# Changing a minibinder against YwnA

The target is YwnA, an HTH-type transcriptional regulator from Xanthomonas: MKRNTQLSDVLHLLVHMAQHGEPMTSERMAACLQSHAVVVRRLLARLRDAQLVESTRGHGGGWQLARAPEAISLYDVYVALGEPLVLGHGVRGPHPDCAIERAVNDALDDGYRQAQAALAAQLQALTLRKLGQRVQRKLKQEQKTHAT

The starting binder has 92 residues: NPLLEYYYRRYRELAERLIRTMRRQQAAEERAEEIEEEGRREGPTPESGARLERIFAELDRLEREARRLIAEADAVWAEIERLEAEEARRAQ

Predicted complex (target, then binder):
């Protein structure tokens, strides 16, 4: 599953959880995504490890939000799905032979950091509650355009 | 400094192993994606679910390996920094 599709699918499931208020099984969620239950359970385990969802025990159980929808940002979900592992000091060897190559790599790192910061700021500004409200407004707008 | 040279070489070796581990992760993720796409067209099956479980177990193992390599590389880098600081003091 590609990163954009994975985040979108997970946000779709989380918005449904926020709106229904009842625990949902991995099988039901997998059917909604046209996916395998094992894929959904893997995603939910990552979200549980990040304390965004919780599972209930027993056969009447399932998965539900661990926090209120207004307390979960889209950034929280993005991070929970996994950021790439990288070395903390870059992958520059001890003998960079070219000062120009070093300066170019530093400039690219700066551009990358700015893009990451901009993305993080956008995702931090949205919560599951706000996302759900936007979805509701968009559905109402589409109903109005098709009803006439 | 032969000791610094040793730790720089150690760091490069860990970085190379990390890159190979990440390439294996990418390849396993691509295989899982292919199975998922096939499942969307033809429907998920117990067989495709079992294949995905094996791939996910491989991905979990590779992630643990990558985390160990990063921790080792960070420790080696701390030694490099300590030794460079010692050399700077000796040059005073």
């Amino acid at each position: 599953m590609k990163r954009n599709t994975q985040l979108s699918d997970v946000l779709h499931l989380l918005v449904h959880m926020a709106q229904h208020g009842e625990p949902m099984t991995s099988e039901r969620m997998a059917a909604c995504l046209q996916s395998h239950a094992v894929v959904v359970r893997r995603l939910l385990a990552r979200l549980r490890d990040a304390q965004l969802v919780e599972s209930t025990r027993g056969h009447g159980g399932g998965w539900q939000l661990a926090r209120a929808p207004e307390a979960i940002s889209l950034y929280d979900v993005y991070v929970a799905l996994g950021e790439p592992l990288v070395l903390g000091h870059g992958v520059r060897g001890p003998h960079p032979d070219c000062a120009i190559e070093r300066a170019v790599n530093d400039a690219l790192d700066d551009g990358y950091r700015q893009a990451q910061a901009a993305l993080a700021a956008q995702l931090q500004a949205l919560t599951l509650r706000k996302l759900g409200q936007r979805v509701q407004r968009k559905l109402k707008q589409e109903q109005k355009t098709h009803a006439t | 400094n032969p000791l610094l040279e040793y730790y720089y070489r150690r760091y490069r070796e860990l970085a190379e192993r990390l890159i190979r581990t990440m390439r294996r992760q990418q390849a396993a993720e691509e295989r899982a994606e292919e199975i998922e796409e096939e499942g969307r067209r033809e429907g998920p099956t117990p067989e495709s679910g079992a294949r995905l479980e094996r791939i996910f177990a491989e991905l979990d193992r590779l992630e643990r390996e990558a985390r160990r390599l990063i921790a080792e590389a960070d420790a080696v880098w701390a030694e490099i920094e300590r030794l460079e600081a010692e050399e700077a003091r000796r040059a005073q």

The site spans the target's N-terminus, a patch comprising His36 and the helical Val38, Val39 and Arg42, and a loop carrying Leu85, Leu87, His89 and Pro94. The binder meets it with two helices joined by a loop. All structures and binding outcomes here are computed, not measured.

Each candidate changes the parent sequence, meaning the best binder so far. Residues belong to the binder unless identified as the target's.

## Candidate 1

Problem: Is predicted binding better after L52K and D74Y, or not?

Solution: It is worse, and the parent stays. On helix 2, Leu52 rests against target His36, while Asp74 grazes target Gly88 and His89. The candidate has no reliable placement. Charge at 52 or bulk at 74 could be responsible.

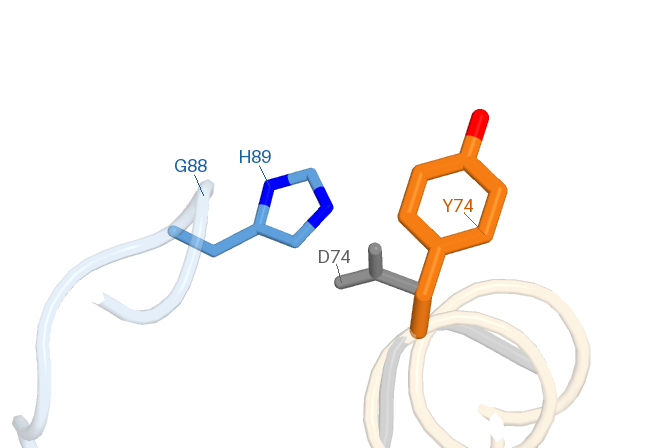
D74Y overlaid on the parent's pose, with the old side chain gray, the new one orange, and target Gly88 and His89 blue. Dashes in these pictures mark polar contacts in a single prediction; the description keeps to bonds found in a majority of the models.

## Candidate 2

Problem: In your opinion, do E5R, I19F and R67K push predicted affinity up or down?

Solution: Neither direction, it seems, so none is kept. Position 5 has no lasting contact either way, and Lys67 meets target Leu85 as arginine does. Phe19 gains contact with target Val91, without a net benefit for the set.

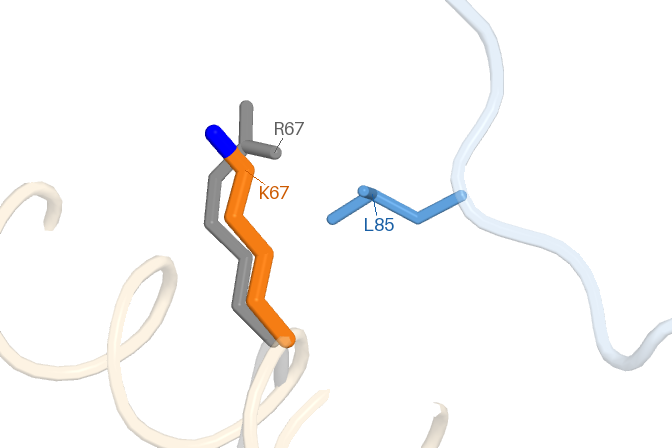
R67K beside target Leu85.

## Candidate 3

Problem: What would you expect E5R, P44F and I70Y to do to binding strength?

Solution: Probably strengthen it; this becomes the parent. In the binder's loop, Phe44 covers target Ser35 as well as His36. Tyr70 keeps target Leu85, adds Leu87 and hydrogen-bonds to the Val86 backbone. Arg5 makes no steady contact.

The binder shifts, bringing helix 1 against target Val91 and Pro96, while Ser48 leaves target His36. The larger aromatic surfaces plausibly help, though neither is isolated.

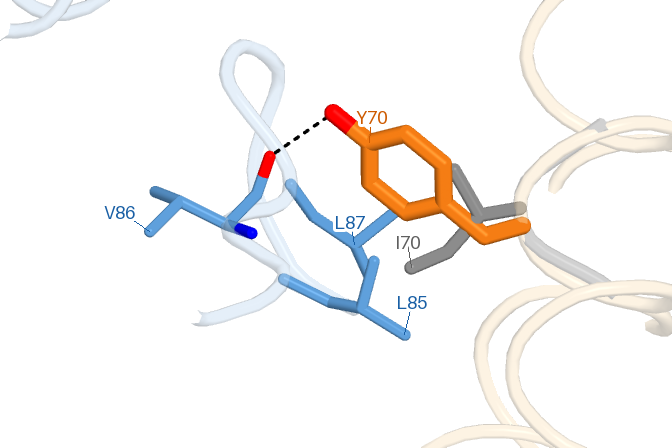
I70Y with target Leu85, Val86 and Leu87, the old binder overlaid on the new pose.

## Candidate 4

Problem: How does predicted affinity respond to F44P and Y70R?

Solution: It falls sharply, and the parent stays. No dependable pose emerges. Proline removes the ring lying on target Ser35 and His36, while arginine brings charge toward target Leu85 and Leu87, probably a poor match for those nonpolar side chains.

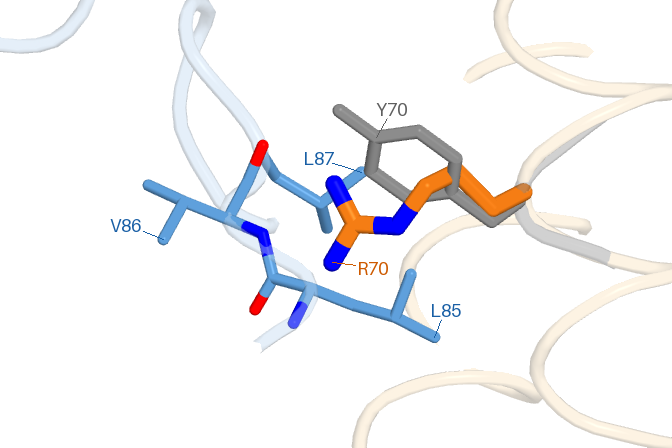
Y70R overlaid on the parent's pose, with target Leu85, Val86 and Leu87.

## Candidate 5

Problem: Is modelled binding better after E36W and F56I, or not?

Solution: It is far worse, and both are dropped. Glu36 hydrogen-bonds to target Ser35 and the Met1 backbone, while Phe56 lies across target Val38, Val39 and Arg42. The candidate's placement is uncertain, perhaps because tryptophan lacks glutamate's acceptor oxygens and isoleucine covers less surface than phenylalanine.

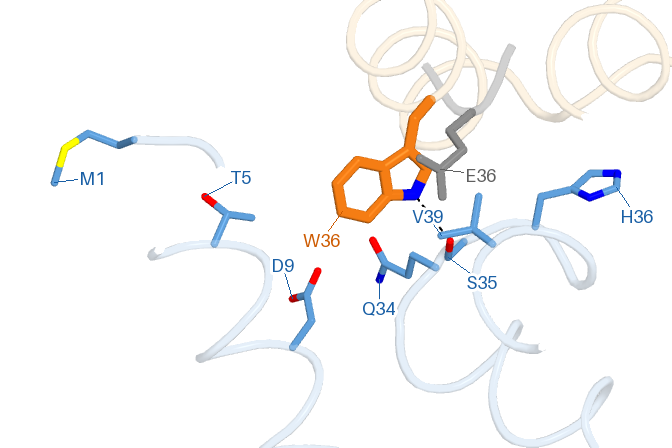
E36W with target Met1, Thr5, Asp9, Gln34, Ser35, His36 and Val39.

## Candidate 6

Problem: Would you say Y11F and E33M move predicted affinity up or down?

Solution: Down, so the parent stands. On helix 1, Tyr11 touches target His89, but Phe11 holds no steady contact, hinting that the hydroxyl matters. Met33 touches target Lys2 and now Arg3, yet cannot complement their positive charges. The binder shifts, losing contacts with target Val91 and Pro96.

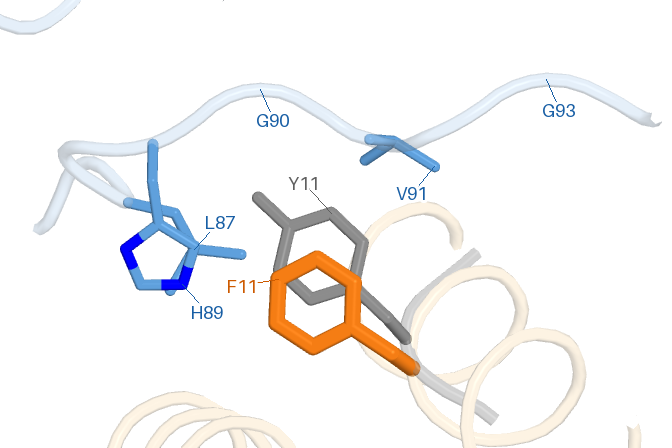
Y11F with target Leu87, His89, Gly90, Val91 and Gly93.

## Candidate 7

Problem: What, if anything, would you expect F44P, R67K and Y70I to do to binding?

Solution: Probably weaken it; none is kept. Pro44 retains only target His36, and Ile70 only target Leu85. Lys67 loses arginine's hydrogen bond to the target's Glu83 backbone. Since R67K is tolerated within candidate 2, reversing the aromatic pair is the likelier cause.

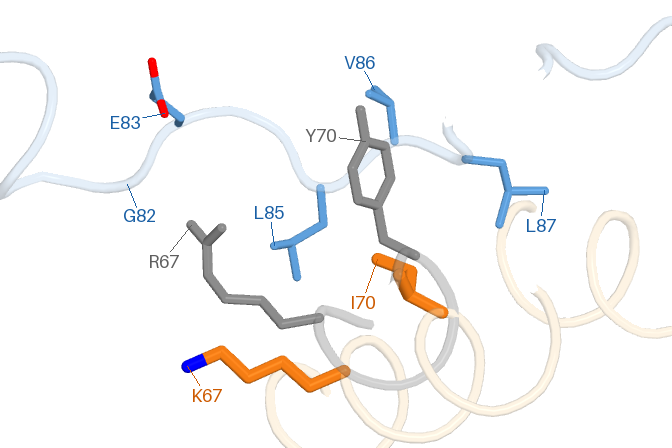
Y70I and R67K with target Gly82, Glu83, Leu85, Val86 and Leu87.

## Candidate 8

Problem: What happens to predicted affinity with Y11T, E33D and F56L?

Solution: It falls, and the parent stays. Thr11 loses target His89 and only brushes Val91 and Arg92, while Trp77 loses its hydrogen bond to that histidine. Asp33 and Leu56 keep their predecessors' partners. All three side chains shrink, which may loosen the fit.

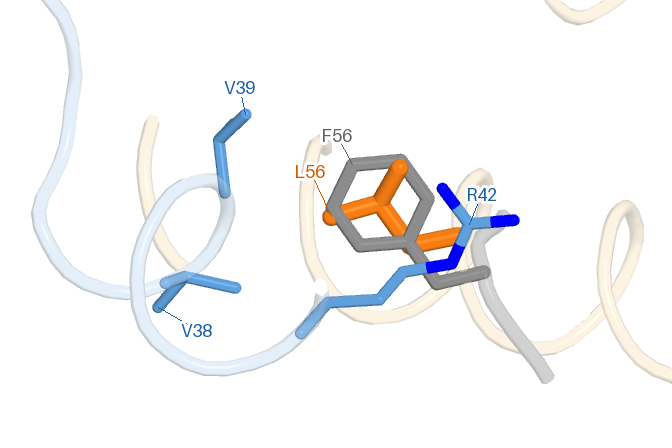
F56L against target Val38, Val39 and Arg42.

## Candidate 9

Problem: Is binding predicted to be better after E16R and E84D?

Solution: Not better; it is about unchanged, and neither is kept. Arg16 gives up a marginal contact with target Val91. The shorter Asp84 loses the salt bridge to target Arg102, suggesting that this pairing is dispensable.

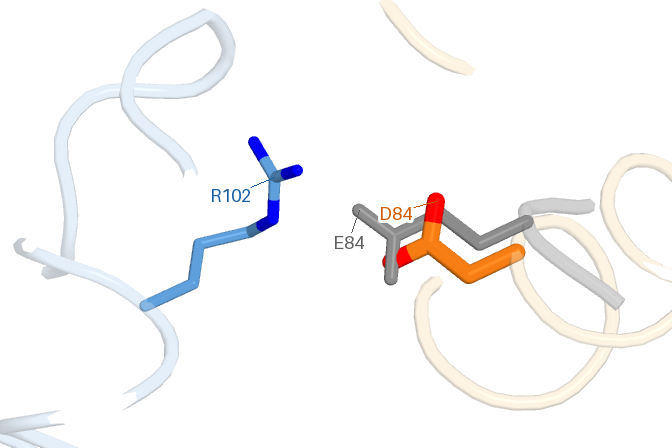
E84D with target Arg102.

## Candidate 10

Problem: Do you think I19F and M22Q push computed affinity up or down?

Solution: Up, and both enter the parent. Phe19 takes over isoleucine's contact with target Val91. Where Met22 hardly reaches target Leu85, the Gln22 amide hydrogen-bonds to its backbone. Tyr8 gains a hydrogen bond to target Arg102, while Tyr70 loses its bond to target Val86. Candidate 2 includes I19F without benefit, which points tentatively toward Gln22.

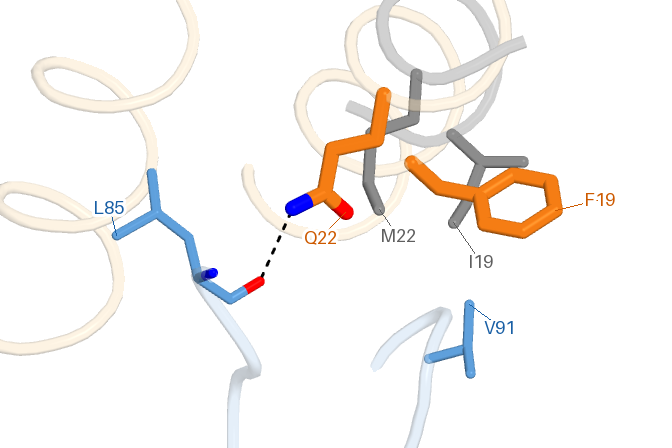
I19F and M22Q with target Leu85 and Val91.

## Candidate 11

Problem: What effect on binding would you expect from L52E, F56E and A73M?

Solution: Probably a severe weakening; the parent stays. Leu52 and Phe56 both cover target Val38 and Val39, and Ala73 sits against target Leu87. The candidate finds no convincing pose. Burying carboxylates against valines is likely costly, and methionine may crowd the target leucine.

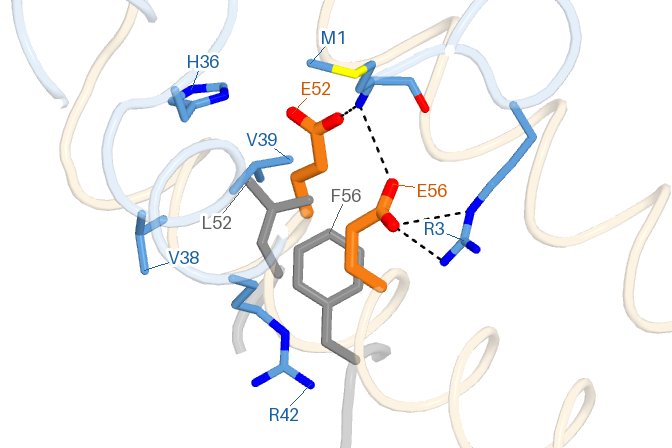
L52E and F56E with target Met1, Arg3, His36, Val38, Val39 and Arg42.

## Candidate 12

Problem: How would you describe predicted affinity after T45A and D74S?

Solution: It rises, and both are carried forward. Loop residue 45 loses a faint contact with target His36, Ser74 just reaches target Leu87, and Ala15 regains target Val91. These small differences do not clearly explain the gain.

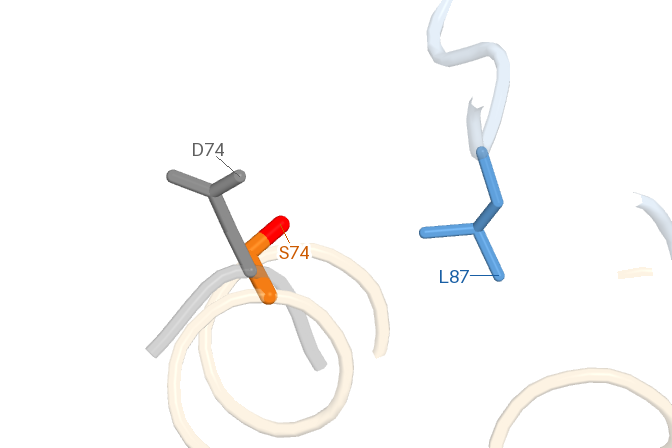
D74S near target Leu87.

## Candidate 13

Problem: Is computed binding better after E29D, F44L and L52F, or not?

Solution: It is much worse, and all are discarded. In the parent, Glu29 forms a salt bridge with target Arg3, Phe44 covers target Ser35 and His36, and Leu52 fits against target His36, Val38 and Val39. With no trustworthy new pose, shorter reach at 29 or 44 and crowding at 52 all remain possible causes.

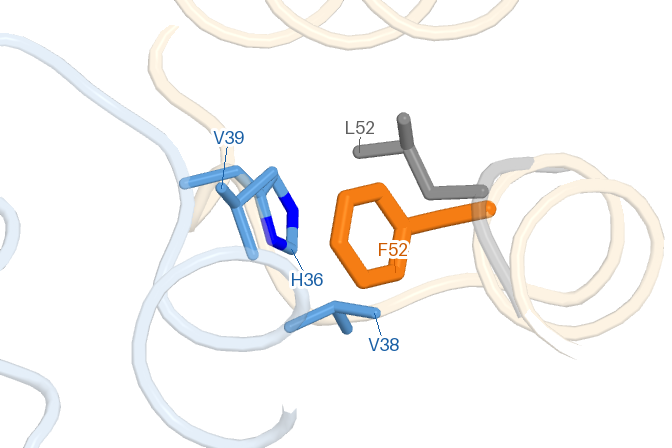
L52F overlaid on the parent's pose, with target His36, Val38 and Val39.

## Candidate 14

Problem: Which way, in your view, do R12E, E33D and F56E move predicted affinity?

Solution: Far down; the parent stands. Glu56 forms a salt bridge with target Arg42 but abandons Val38 and Val39. Glu12 largely loses arginine's packing against target Arg92, while Asp33 still hydrogen-bonds to the target's N-terminal backbone. The new charge pair apparently cannot offset the losses.

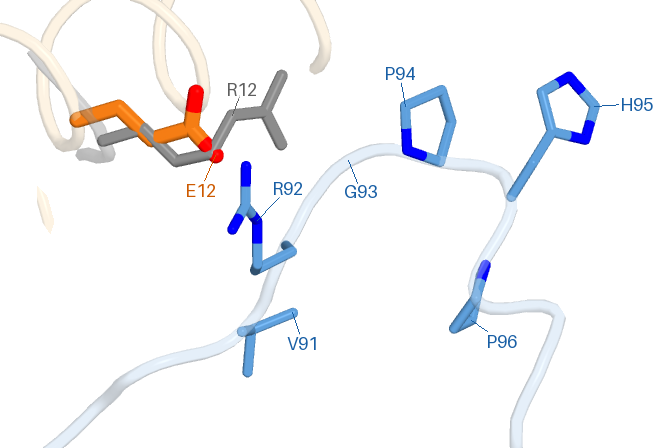
R12E with target residues Val91 through Pro96.

## Candidate 15

Problem: What would you expect Y70K and W77R to do to binding strength?

Solution: Probably weaken it, so neither is kept. Lys70 loses tyrosine's packing on target Leu85, Val86 and Leu87. Trp77 lies against target His89, Pro94 and Arg102, whereas Arg77 forms salt bridges with target Asp106 and Asp109. Broad rings seem to suit this region better than flexible, charged chains.

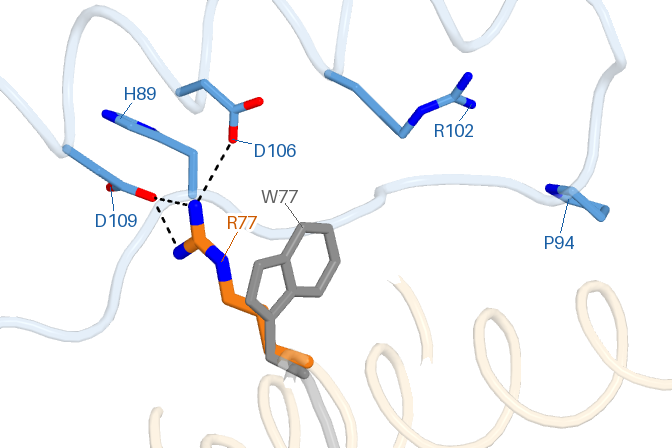
W77R with target His89, Pro94, Arg102, Asp106 and Asp109.

## Candidate 16

Problem: How does predicted affinity respond to E33H and Y70F?

Solution: It holds steady, and the parent stays. Phe70 keeps target Leu85, Val86 and Leu87, suggesting that the ring matters more than the hydroxyl. His33 still touches target Lys2 but loses the hydrogen bond to the Arg3 backbone, at no evident cost.

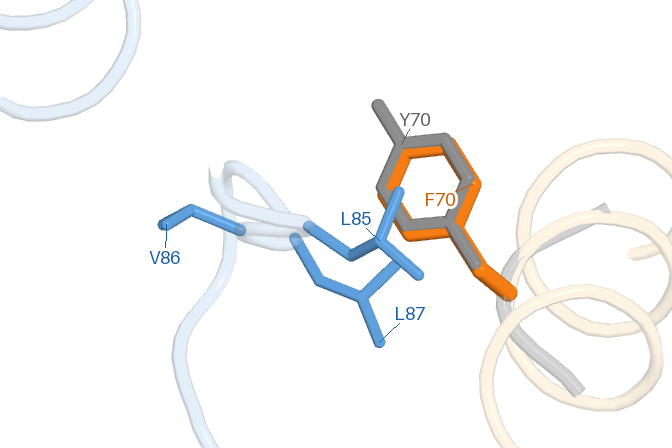
Y70F against target Leu85, Val86 and Leu87.

## Candidate 17

Problem: Is predicted binding better after Y11L and R12E, or not?

Solution: It is far worse, and both are dropped. Position 11 lets go of target Leu87, His89 and Gly93, and position 12 of target Arg92. Tyr8 also loses target Pro94 and Arg102, suggesting that this end of helix 1 disengages.

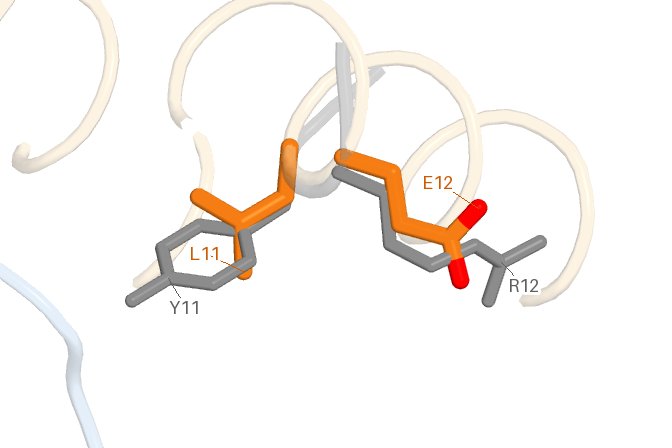
Y11L and R12E, the old binder overlaid on the new pose, with no target residue near enough to draw.

## Candidate 18

Problem: Would you say Q22M and G49D push modelled affinity up or down?

Solution: Steeply down, so the parent stays. Methionine cannot reproduce the Gln22 hydrogen bond to the target's Leu85 backbone. Gly49 skims target His36 and Val38, where aspartate may lack room. The candidate cannot be placed reliably, leaving both explanations tentative.

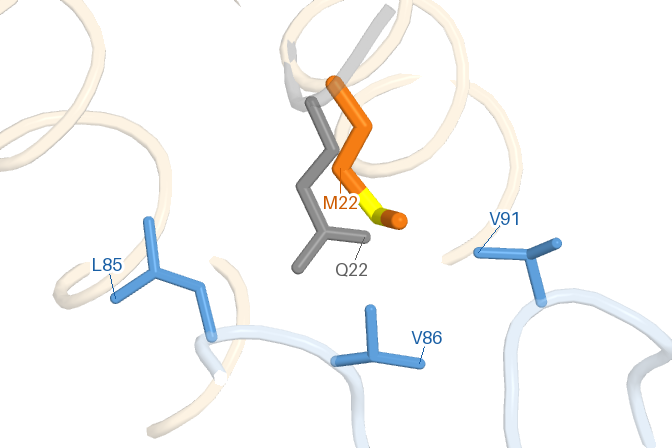
Q22M with target Leu85, Val86 and Val91.

## The resulting design

Candidate 12 is best overall, with far better predicted binding than the start. It carries E5R, I19F, M22Q, P44F, T45A, I70Y and D74S.

Its sequence is: NPLLRYYYRRYRELAERLFRTQRRQQAAEERAEEIEEEGRREGFAPESGARLERIFAELDRLEREARRLYAEASAVWAEIERLEAEEARRAQ

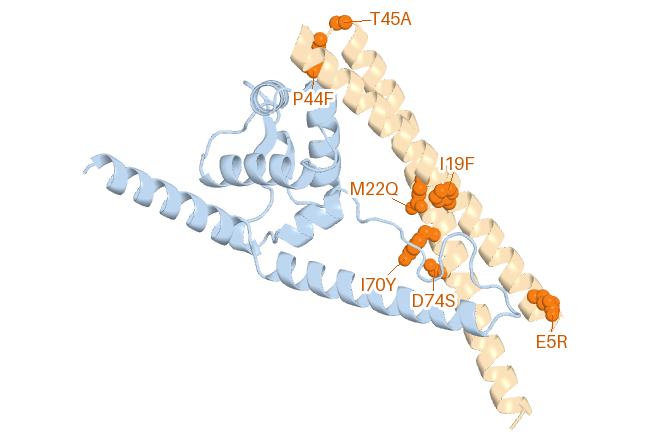
The final complex, with the target pale blue, the binder pale orange and side chains differing from the start as orange spheres.

## What this target wants

Because changes arrive in groups, individual preferences are inferences. Along the target's Leu85–Pro96 loop, the predictions favor aromatic side chains: tyrosine at 8 and 11, tyrosine or phenylalanine at 70, and tryptophan at 77. Arg12 adds packing, and Gln22 offers an amide to the target backbone.

Around target His36, Val38 and Val39, they favor nonpolar cover from Phe44, Leu52 and Phe56, with little bulk at 49. At the target's N-terminus, Glu29 supplies complementary charge and Glu36 hydrogen bonds.

The predictions disfavor charge at 49, 52, 56, 70 or 77, an acid at 12, and smaller side chains at 11, 44 or 56. Candidates that trade aromatic packing for salt bridges are predicted to bind less well.